A tyrosine in a loop is the most distinctive residue of this site, offering both an aromatic ring for packing and a hydroxyl for hydrogen bonding. It belongs to a bacteriophage lysin domain-containing protein from Acinetobacter, addressed here with an 82-residue helical minibinder. All structures and binding effects below were calculated and would need experiments to confirm them.

Target sequence: MIYDGQSVDSYQTQNTPQVTVTENKERSAPFSFGSDGSRSQIDIHKFVAKLQSISGFSSTAKCAKSVRIALQSAGAKIISHPVAASDWGDTLTKIGYRQIQPAFDHPQKGDIYIIKRTPNHIYGHIAGYSGSQWISDFKQNSYDVYRDDNVTYTYYRPL

Starting binder: GSNLSEEEIKAIVELLRNAVKEGDAEVLYEFIRKFKLSEHQIFIFLEIAHALEEAEEDESEKQIEEVMRDMFVFLKEIAKEQ

The two are predicted to dock like this:
């Protein structure tokens, strides 16, 4: 049996079978997170739309601010946050994101990744996925915007 | 100058903080020109300046202190290269 019903229709968006739907509703039951259920209800469409509208075409050194503004416009309750994008992991999990293995081969709308600080980029980087491109304070050609040799990524998905 | 004391660096950091707080972009541009920052160094400087602006808007003394330390370290690094 060499064919199991994964038709060509499902591949027009570069989705793999494990990324078959953008959001599986039966798995969208309130996901467990590290809190008792007081979770931000983030409107991913608003997040992406705001991030697209405030981002430019080249870096302005404001990646964390841009992502924060977009998240807050979408309903995220961000009361305090670190200065450096590199340190935003806890901030993201507190608003309902869950850290997963980097999924750059199959990103989903609303995913967020972080580049940890390097000697050349003291605050690190943060960007959100619009459904077609990564966006920070600017619309990116790809996720790998640092030229440093040793770059560490962390990756977060809204649930 | 290339031989700045810690006191001189601290004074420059306070000058730059006041410039950010007052929105005085000319002071920031003069700093960039005087120290002949490379494009890469300008990016780092702007990151720090924007972080300071945000910390001032939030009235967060903890974040202000953190960013001021980052600016001090940055100034030490570029002063060694002069």
């Amino acid at each position: 049996m060499i064919y199991d019903g994964q038709s060509v229709d499902s591949y027009q968006t570069q989705n793999t079978p494990q990324v078959t739907v953008t959001e599986n509703k039966e798995r969208s039951a309130p996901f467990s997170f590290g809190s008792d259920g007081s979770r931000s209800q983030i409107d991913i469409h608003k997040f992406v739309a705001k991030l697209q509208s405030i981002s430019g075409f080249s870096s302005t050194a404001k990646c964390a601010k841009s992502v924060r503004i977009a998240l807050q416009s979408a309903g995220a309750k961000i009361i305090s946050h670190p200065v450096a994008a590199s340190d935003w992991g806890d901030t993201l999990t507190k608003i309902g994101y869950r850290q997963i293995q980097p999924a750059f081969d199959h990103p989903q709308k609303g995913d967020i990744y972080i580049i940890k600080r390097t000697p050349n980029h003291i605050y690190g980087h943060i960007a959100g996925y619009s459904g077609s491109q990564w966006i920070s304070d600017f619309k990116q050609n790809s996720y790998d915007v640092y030229r440093d040799d040793n770059v560490t990524y962390t990756y977060y998905r809204p649930l | 100058g290339s031989n700045l004391s810690e006191e001189e660096i601290k004074a420059i950091v306070e000058l730059l903080r006041n410039a950010v707080k007052e929105g005085d972009a000319e002071v920031l541009y003069e700093f960039i020109r005087k120290f002949k920052l490379s494009e890469h160094q300008i990016f780092i400087f702007l990151e720090i300046a924007h972080a300071l602006e945000e910390a001032e808007e939030d009235e967060s003394e903890k974040q202000i202190e953190e960013v001021m330390r980052d600016m001090f370290v940055f100034l030490k690094e570029i002063a060694k290269e002069q």

That tyrosine, target Y123, initially contacted E47, I48 and A51 of binder helix 3 and D70 of helix 4. Each trial was compared with the parent sequence, the best design up to that point. Mutations always refer to the binder.

Trial 1 combined F43M in helix 3 with E66M in helix 4, replacing residues that packed on target A61 and V83. The result was a predicted loss. The binder shifted and neither methionine held a steady contact, suggesting that these flexible side chains replaced the original packing poorly.

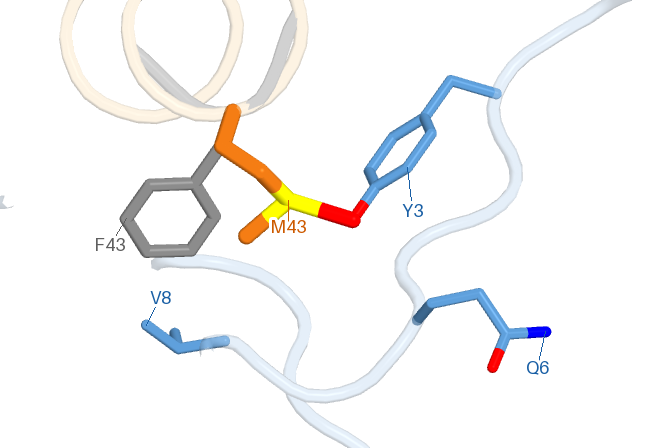
F43M near target Y3, Q6 and V8, with the old binder laid onto the new pose (old side chain gray, new orange, target residues blue). Each close-up shows one of several predicted models, with close polar atoms joined by dashes; the discussion ignores those that don't recur across predictions.

Trial 2 made E39K at a helix 3 position with no steady target contact. It was computed to be favorable and was carried forward. The pose shifted, but K39 formed no lasting contact either, so the contacts did not explain the gain.

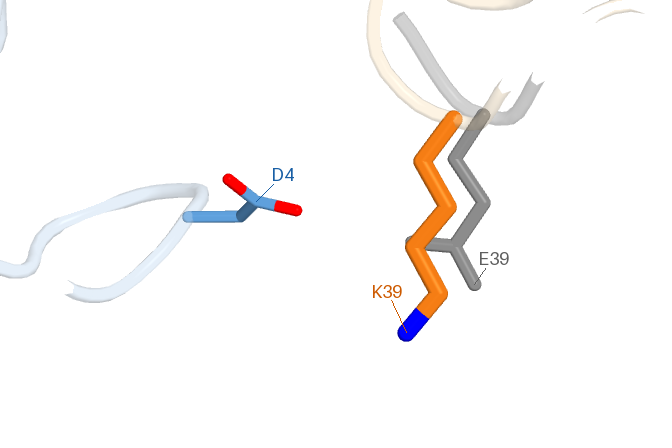
E39K with target D4.

Trial 3 paired E66K and D70S. E66 had packed on target V83, while D70 had packed on and hydrogen-bonded to target Y123. A large predicted loss followed, and the binder could not be placed reliably. Serine may have been too short to reach the tyrosine, although the charge reversal at 66 could also have contributed.

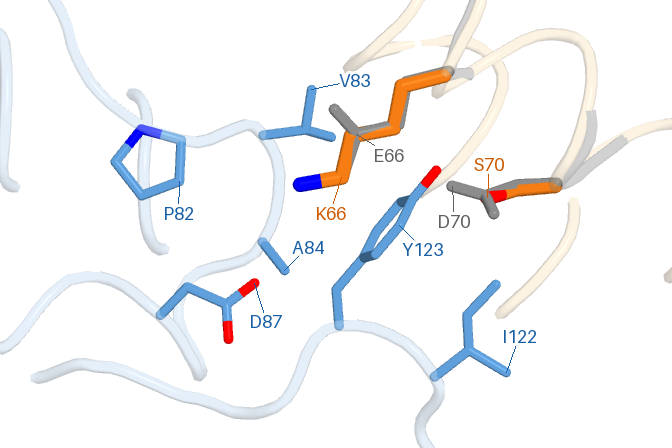
D70S and E66K laid onto the parent's pose, near target V83, I122 and Y123.

Trial 4 introduced I48L, Q63M, E66L and V67A. I48 had rested on target I122 and Y123, the other three on V83, and Q63 had also hydrogen-bonded to the target H81 backbone. The set was predicted to be very harmful. No dependable binding mode emerged, perhaps because two hydrophobic patches were reshaped at once.

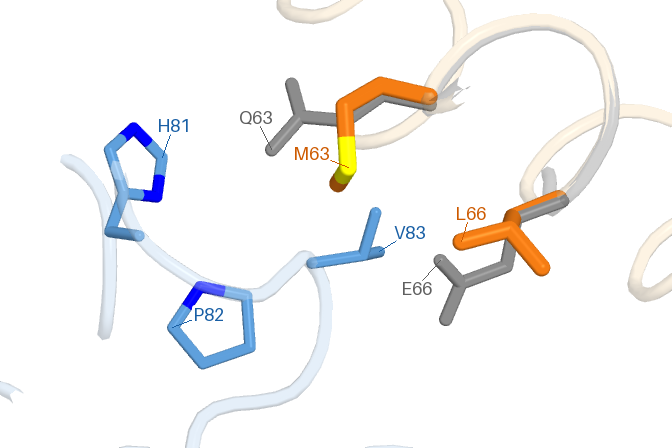
Q63M and E66L laid onto the parent's pose, near target H81, P82 and V83.

Trial 5 comprised E54Y, E57D, V67W and D70Y. In the parent sequence, E54 touched target K65, formed a salt bridge with R68 and hydrogen-bonded to H81, while E57 bridged to K65. V67 and D70 met target V83 and Y123. This variant was computed to be strongly unfavorable and left the pose uncertain. Three new aromatic side chains may have crowded the interface while removing useful polar bonds.

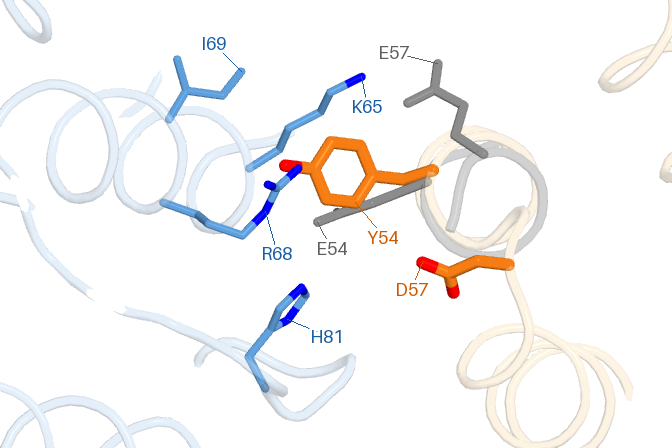
E54Y and E57D laid onto the parent's pose, near target K65, R68 and H81.

Trial 6 tested D70Y alone, replacing the hydrogen-bond partner of target Y123. It produced a large predicted loss, with no reliable placement. This mutation could thus have accounted for trial 5 by itself. Together with the serine variant, it suggested a need for a short carboxylate beside the tyrosine.

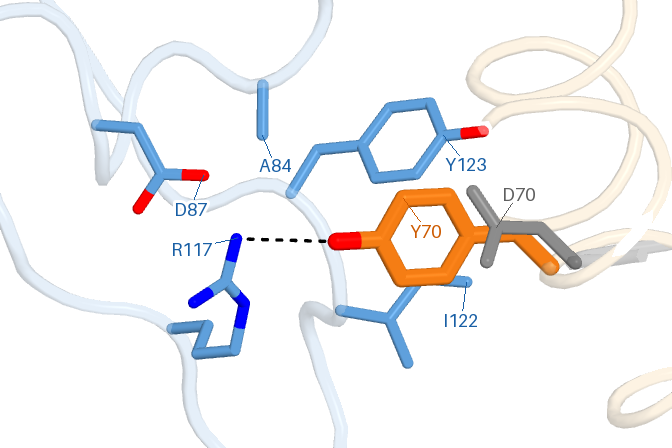
D70Y with target D87, R117, I122 and Y123.

Trial 7 changed two residues lying against target V83, through E66M and V67L. The pair was predicted to be very harmful, and the complex was poorly defined. E66M had appeared in the milder loss of trial 1, hinting that the larger leucine fitted badly, though the parent and accompanying mutation differed.

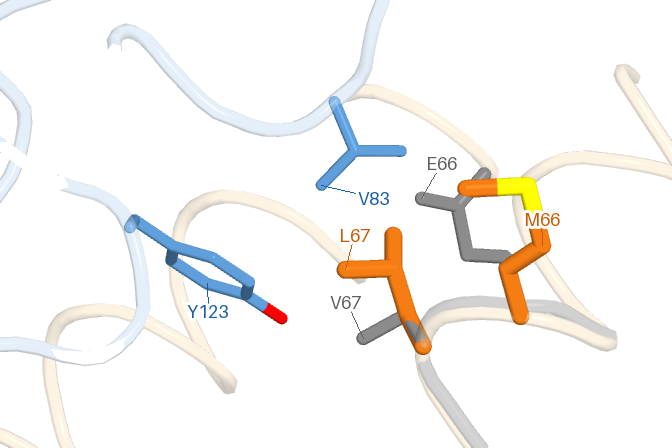
V67L and E66M laid onto the parent's pose, near target V83 and Y123.

Trial 8 made H50A and Q63A. H50 had packed on target A61 and K62 and hydrogen-bonded to the T60 backbone; Q63 had contacted target V83 and the H81 backbone. The outcome was a predicted gain, and both mutations were retained. A50 still packed on A61 and K62, whereas A63 only grazed V83. In the shifted pose, binder E53 and D58 gained salt bridges to target K62 and R68, while F43 and E47 left A61 and E54 lost its bond to H81. The smaller side chains may have let helix 3 settle where its acids better met the target's positive charges.

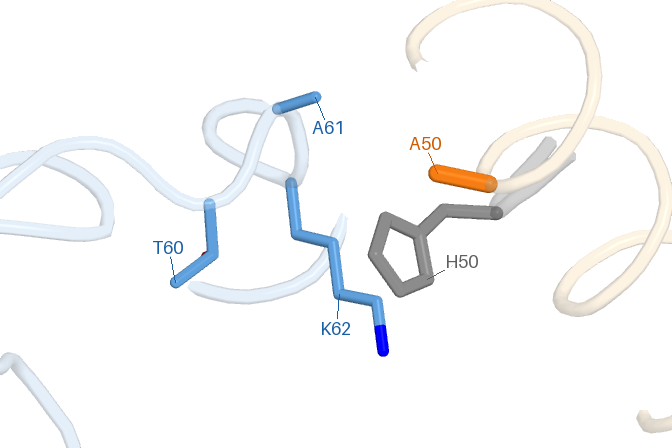
H50A with target T60, A61 and K62.

Trial 9 combined E47T, E53Y, E57D and D70E. E47 and D70 had contacted target Y123, and E53 and E57 had formed salt bridges with target K62 and K65. It was computed to be strongly unfavorable, and no convincing pose was found. Two acids were removed and two changed length, so either charge or reach could have been responsible.

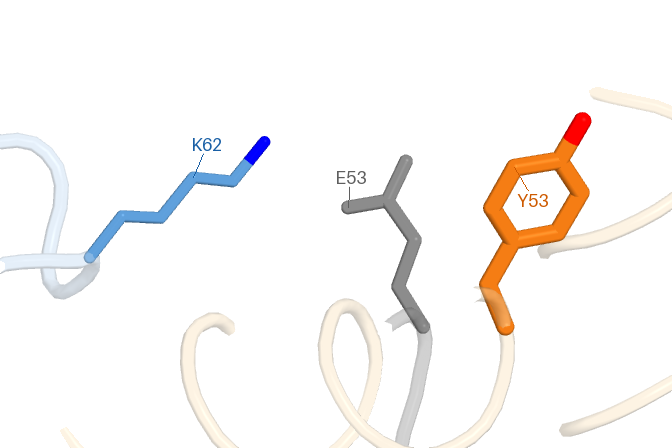
E53Y laid onto the parent's pose, near target K62.

Trial 10 applied E66L and V67W to the helix 4 pair touching target V83. The predicted loss was large, and the binding mode was unresolved. Since variants with smaller and larger residues at 67 had all fared badly, valine may have fitted particularly well, but it was never changed alone.

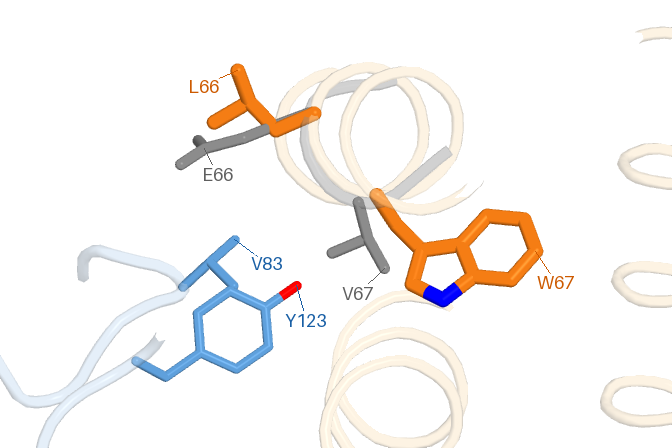
V67W and E66L laid onto the parent's pose, near target V83 and Y123.

Trial 11 introduced F43H, E47S, E53A and E66T, at positions contacting target H121, Y123, K62 and V83, respectively. The combination was predicted to be harmful. H43 added a hydrogen bond to H121, and S47 and T66 kept their packing, but A53 lost contact with K62. Removing three acids, including that salt bridge, plausibly outweighed the new bond.

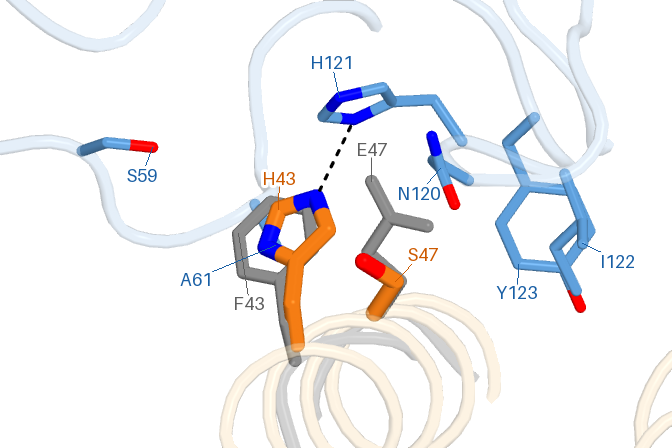
F43H and E47S with target A61, N120, H121 and Y123.

Trial 12 paired L46Y with D58Q. L46 had only brushed target A61, whereas D58 had bridged to target R68 and hydrogen-bonded to H81. The change was computed to be neutral and was not kept. Y46 remained marginal, and Q58 bonded to the H81 backbone without the salt bridge. As the pose moved, new contacts, including a bond from binder E47 to target H121, apparently offset losses such as binder I44 leaving target I122.

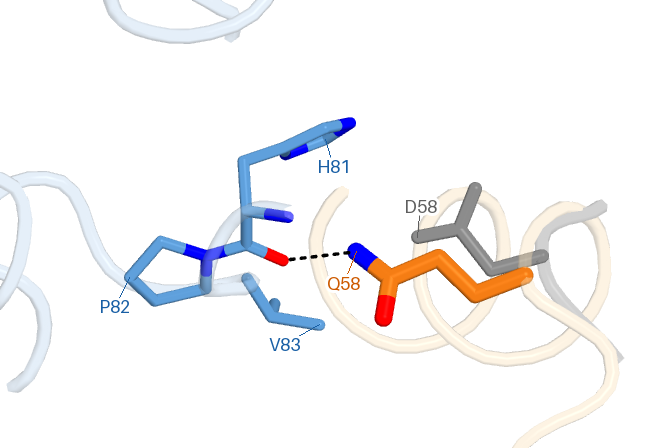
D58Q near target H81, P82 and V83, with the old binder laid onto the new pose.

Trial 13 made F43N and E54T. F43 had packed on target H121; E54 had packed on target K65 and R68 and bridged to the latter. The pair was predicted to be helpful and entered the parent sequence. N43 had no steady contact and T54 kept only K65, but binder I44 reached target N120 and E47 gained a hydrogen bond to H121. Removing the phenyl ring may have opened that loop to E47, while D58 could still pair with R68, though neither mutation was tested separately.

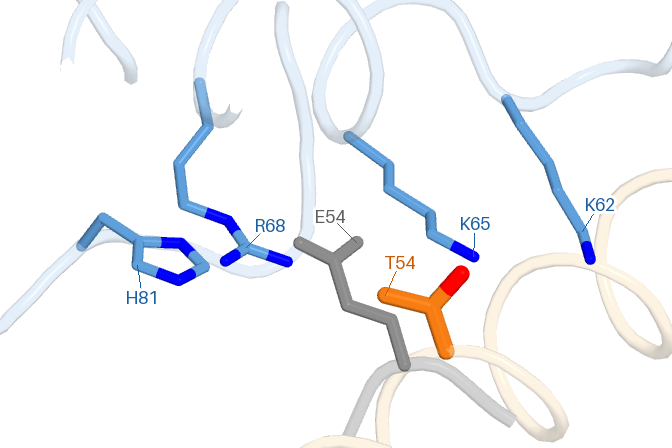
E54T with target K62, K65, R68 and H81.

Trial 14 combined H40R and I42V in helix 3. H40 had packed on and hydrogen-bonded to target N120, and I42 had no steady contact. These were predicted to be harmless but offered no advantage and were dropped. R40 preserved the N120 contacts and also bonded to the target P119 backbone, while V42 stayed off the interface. The extra bond may have been worth little because it competed with water.

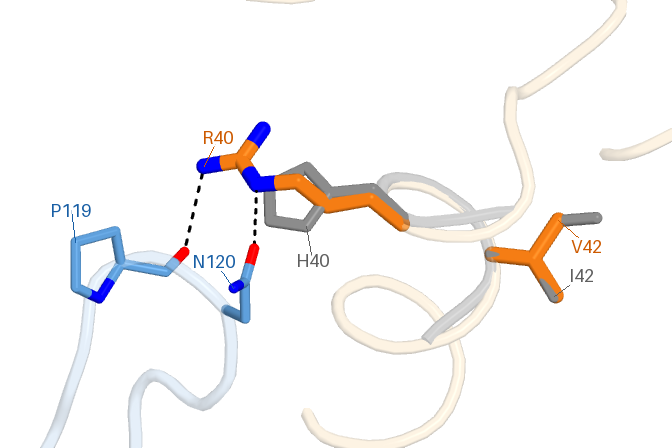
H40R and I42V near target P119 and N120, with the old binder laid onto the new pose.

Trial 15 brought together H40R, L15F in helix 1, and A49V and E56I in helix 3. Of the old residues, only H40 steadily touched the target, at N120. A predicted gain resulted, and all four were adopted. R40 again bonded to target P119 and N120, and binder N43 gained a bond to the N120 backbone as I44 left that residue. Given trial 14, the three mutations outside the interface may have helped through the binder's own packing, but none was isolated.

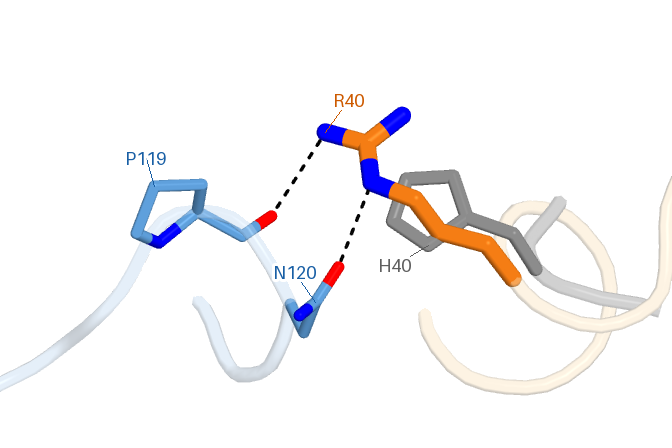
H40R with target P119 and N120.

Trial 16 made E47K, replacing a glutamate that hydrogen-bonded to target H121 and the I122 backbone and packed on H121 and Y123. This single mutation was computed to be strongly unfavorable. K47 packed on target A61 and Y123 but made neither hydrogen bond. The loop probably needed an acceptor here, which lysine could not supply.

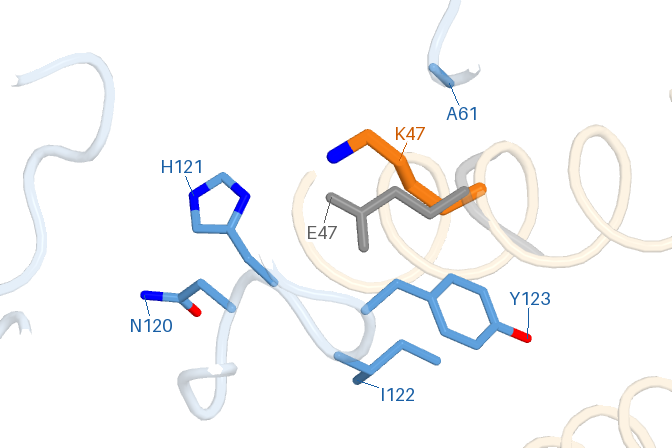
E47K with target A61, H121, I122 and Y123.

Trial 17 tested E66Q at the helix 4 contact with target V83. It was predicted to be harmless, with no gain, and the parent sequence stood. Q66 kept the packing, suggesting that the negative charge was dispensable when side-chain size and polarity were preserved.

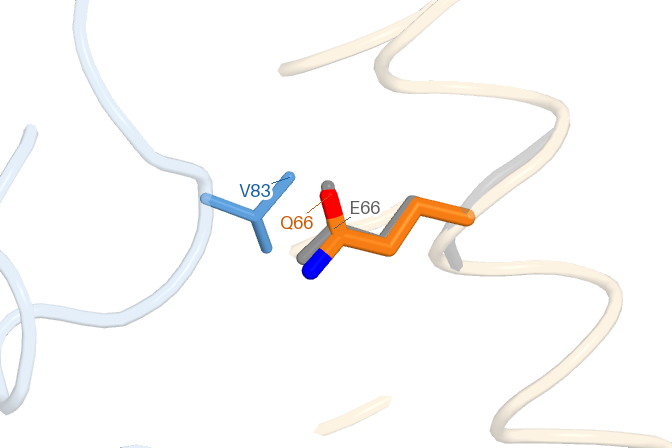
E66Q near target V83, with the old binder laid onto the new pose.

The best design overall came from trial 15 and carried L15F, E39K, H40R, F43N, A49V, H50A, E54T, E56I and Q63A. It showed a large predicted gain over the start, with a confidently modelled interface.

Final binder: GSNLSEEEIKAIVEFLRNAVKEGDAEVLYEFIRKFKLSKRQINIFLEIVAALETAIEDESEKAIEEVMRDMFVFLKEIAKEQ

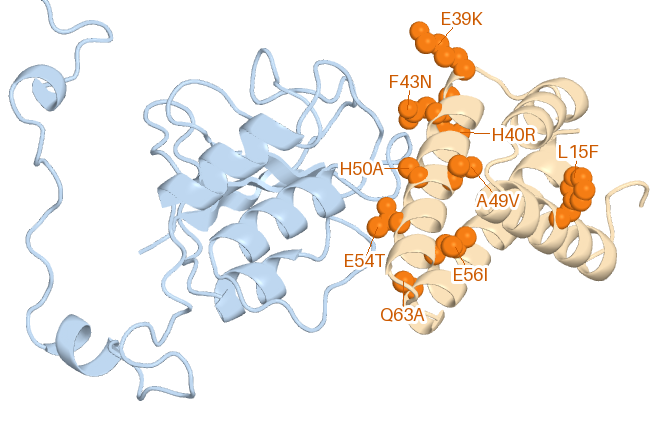
The final complex, with the target pale blue, the binder pale orange and side chains that differ from the start as orange spheres.

The predictions favored two acidic anchors on the binder: E47 against target H121, I122 and Y123, and D70 against Y123. Around them, binder I44, I48 and A51 supplied hydrophobic packing on target I122 and Y123, while polar residues at 40 and 43 bonded to the P119–N120 loop. A small residue at binder position 50 suited target A61 and K62, and acids at 53, 57 and 58 matched target K62, K65 and R68, although the bridge from 58 appeared replaceable. Target V83 was best served by valine at 67 and glutamate or glutamine at 66. The predictions argued most directly against lysine at 47 and tyrosine at 70 and, from combined mutations only, against resizing V67, making position 66 hydrophobic or removing several interface acids together.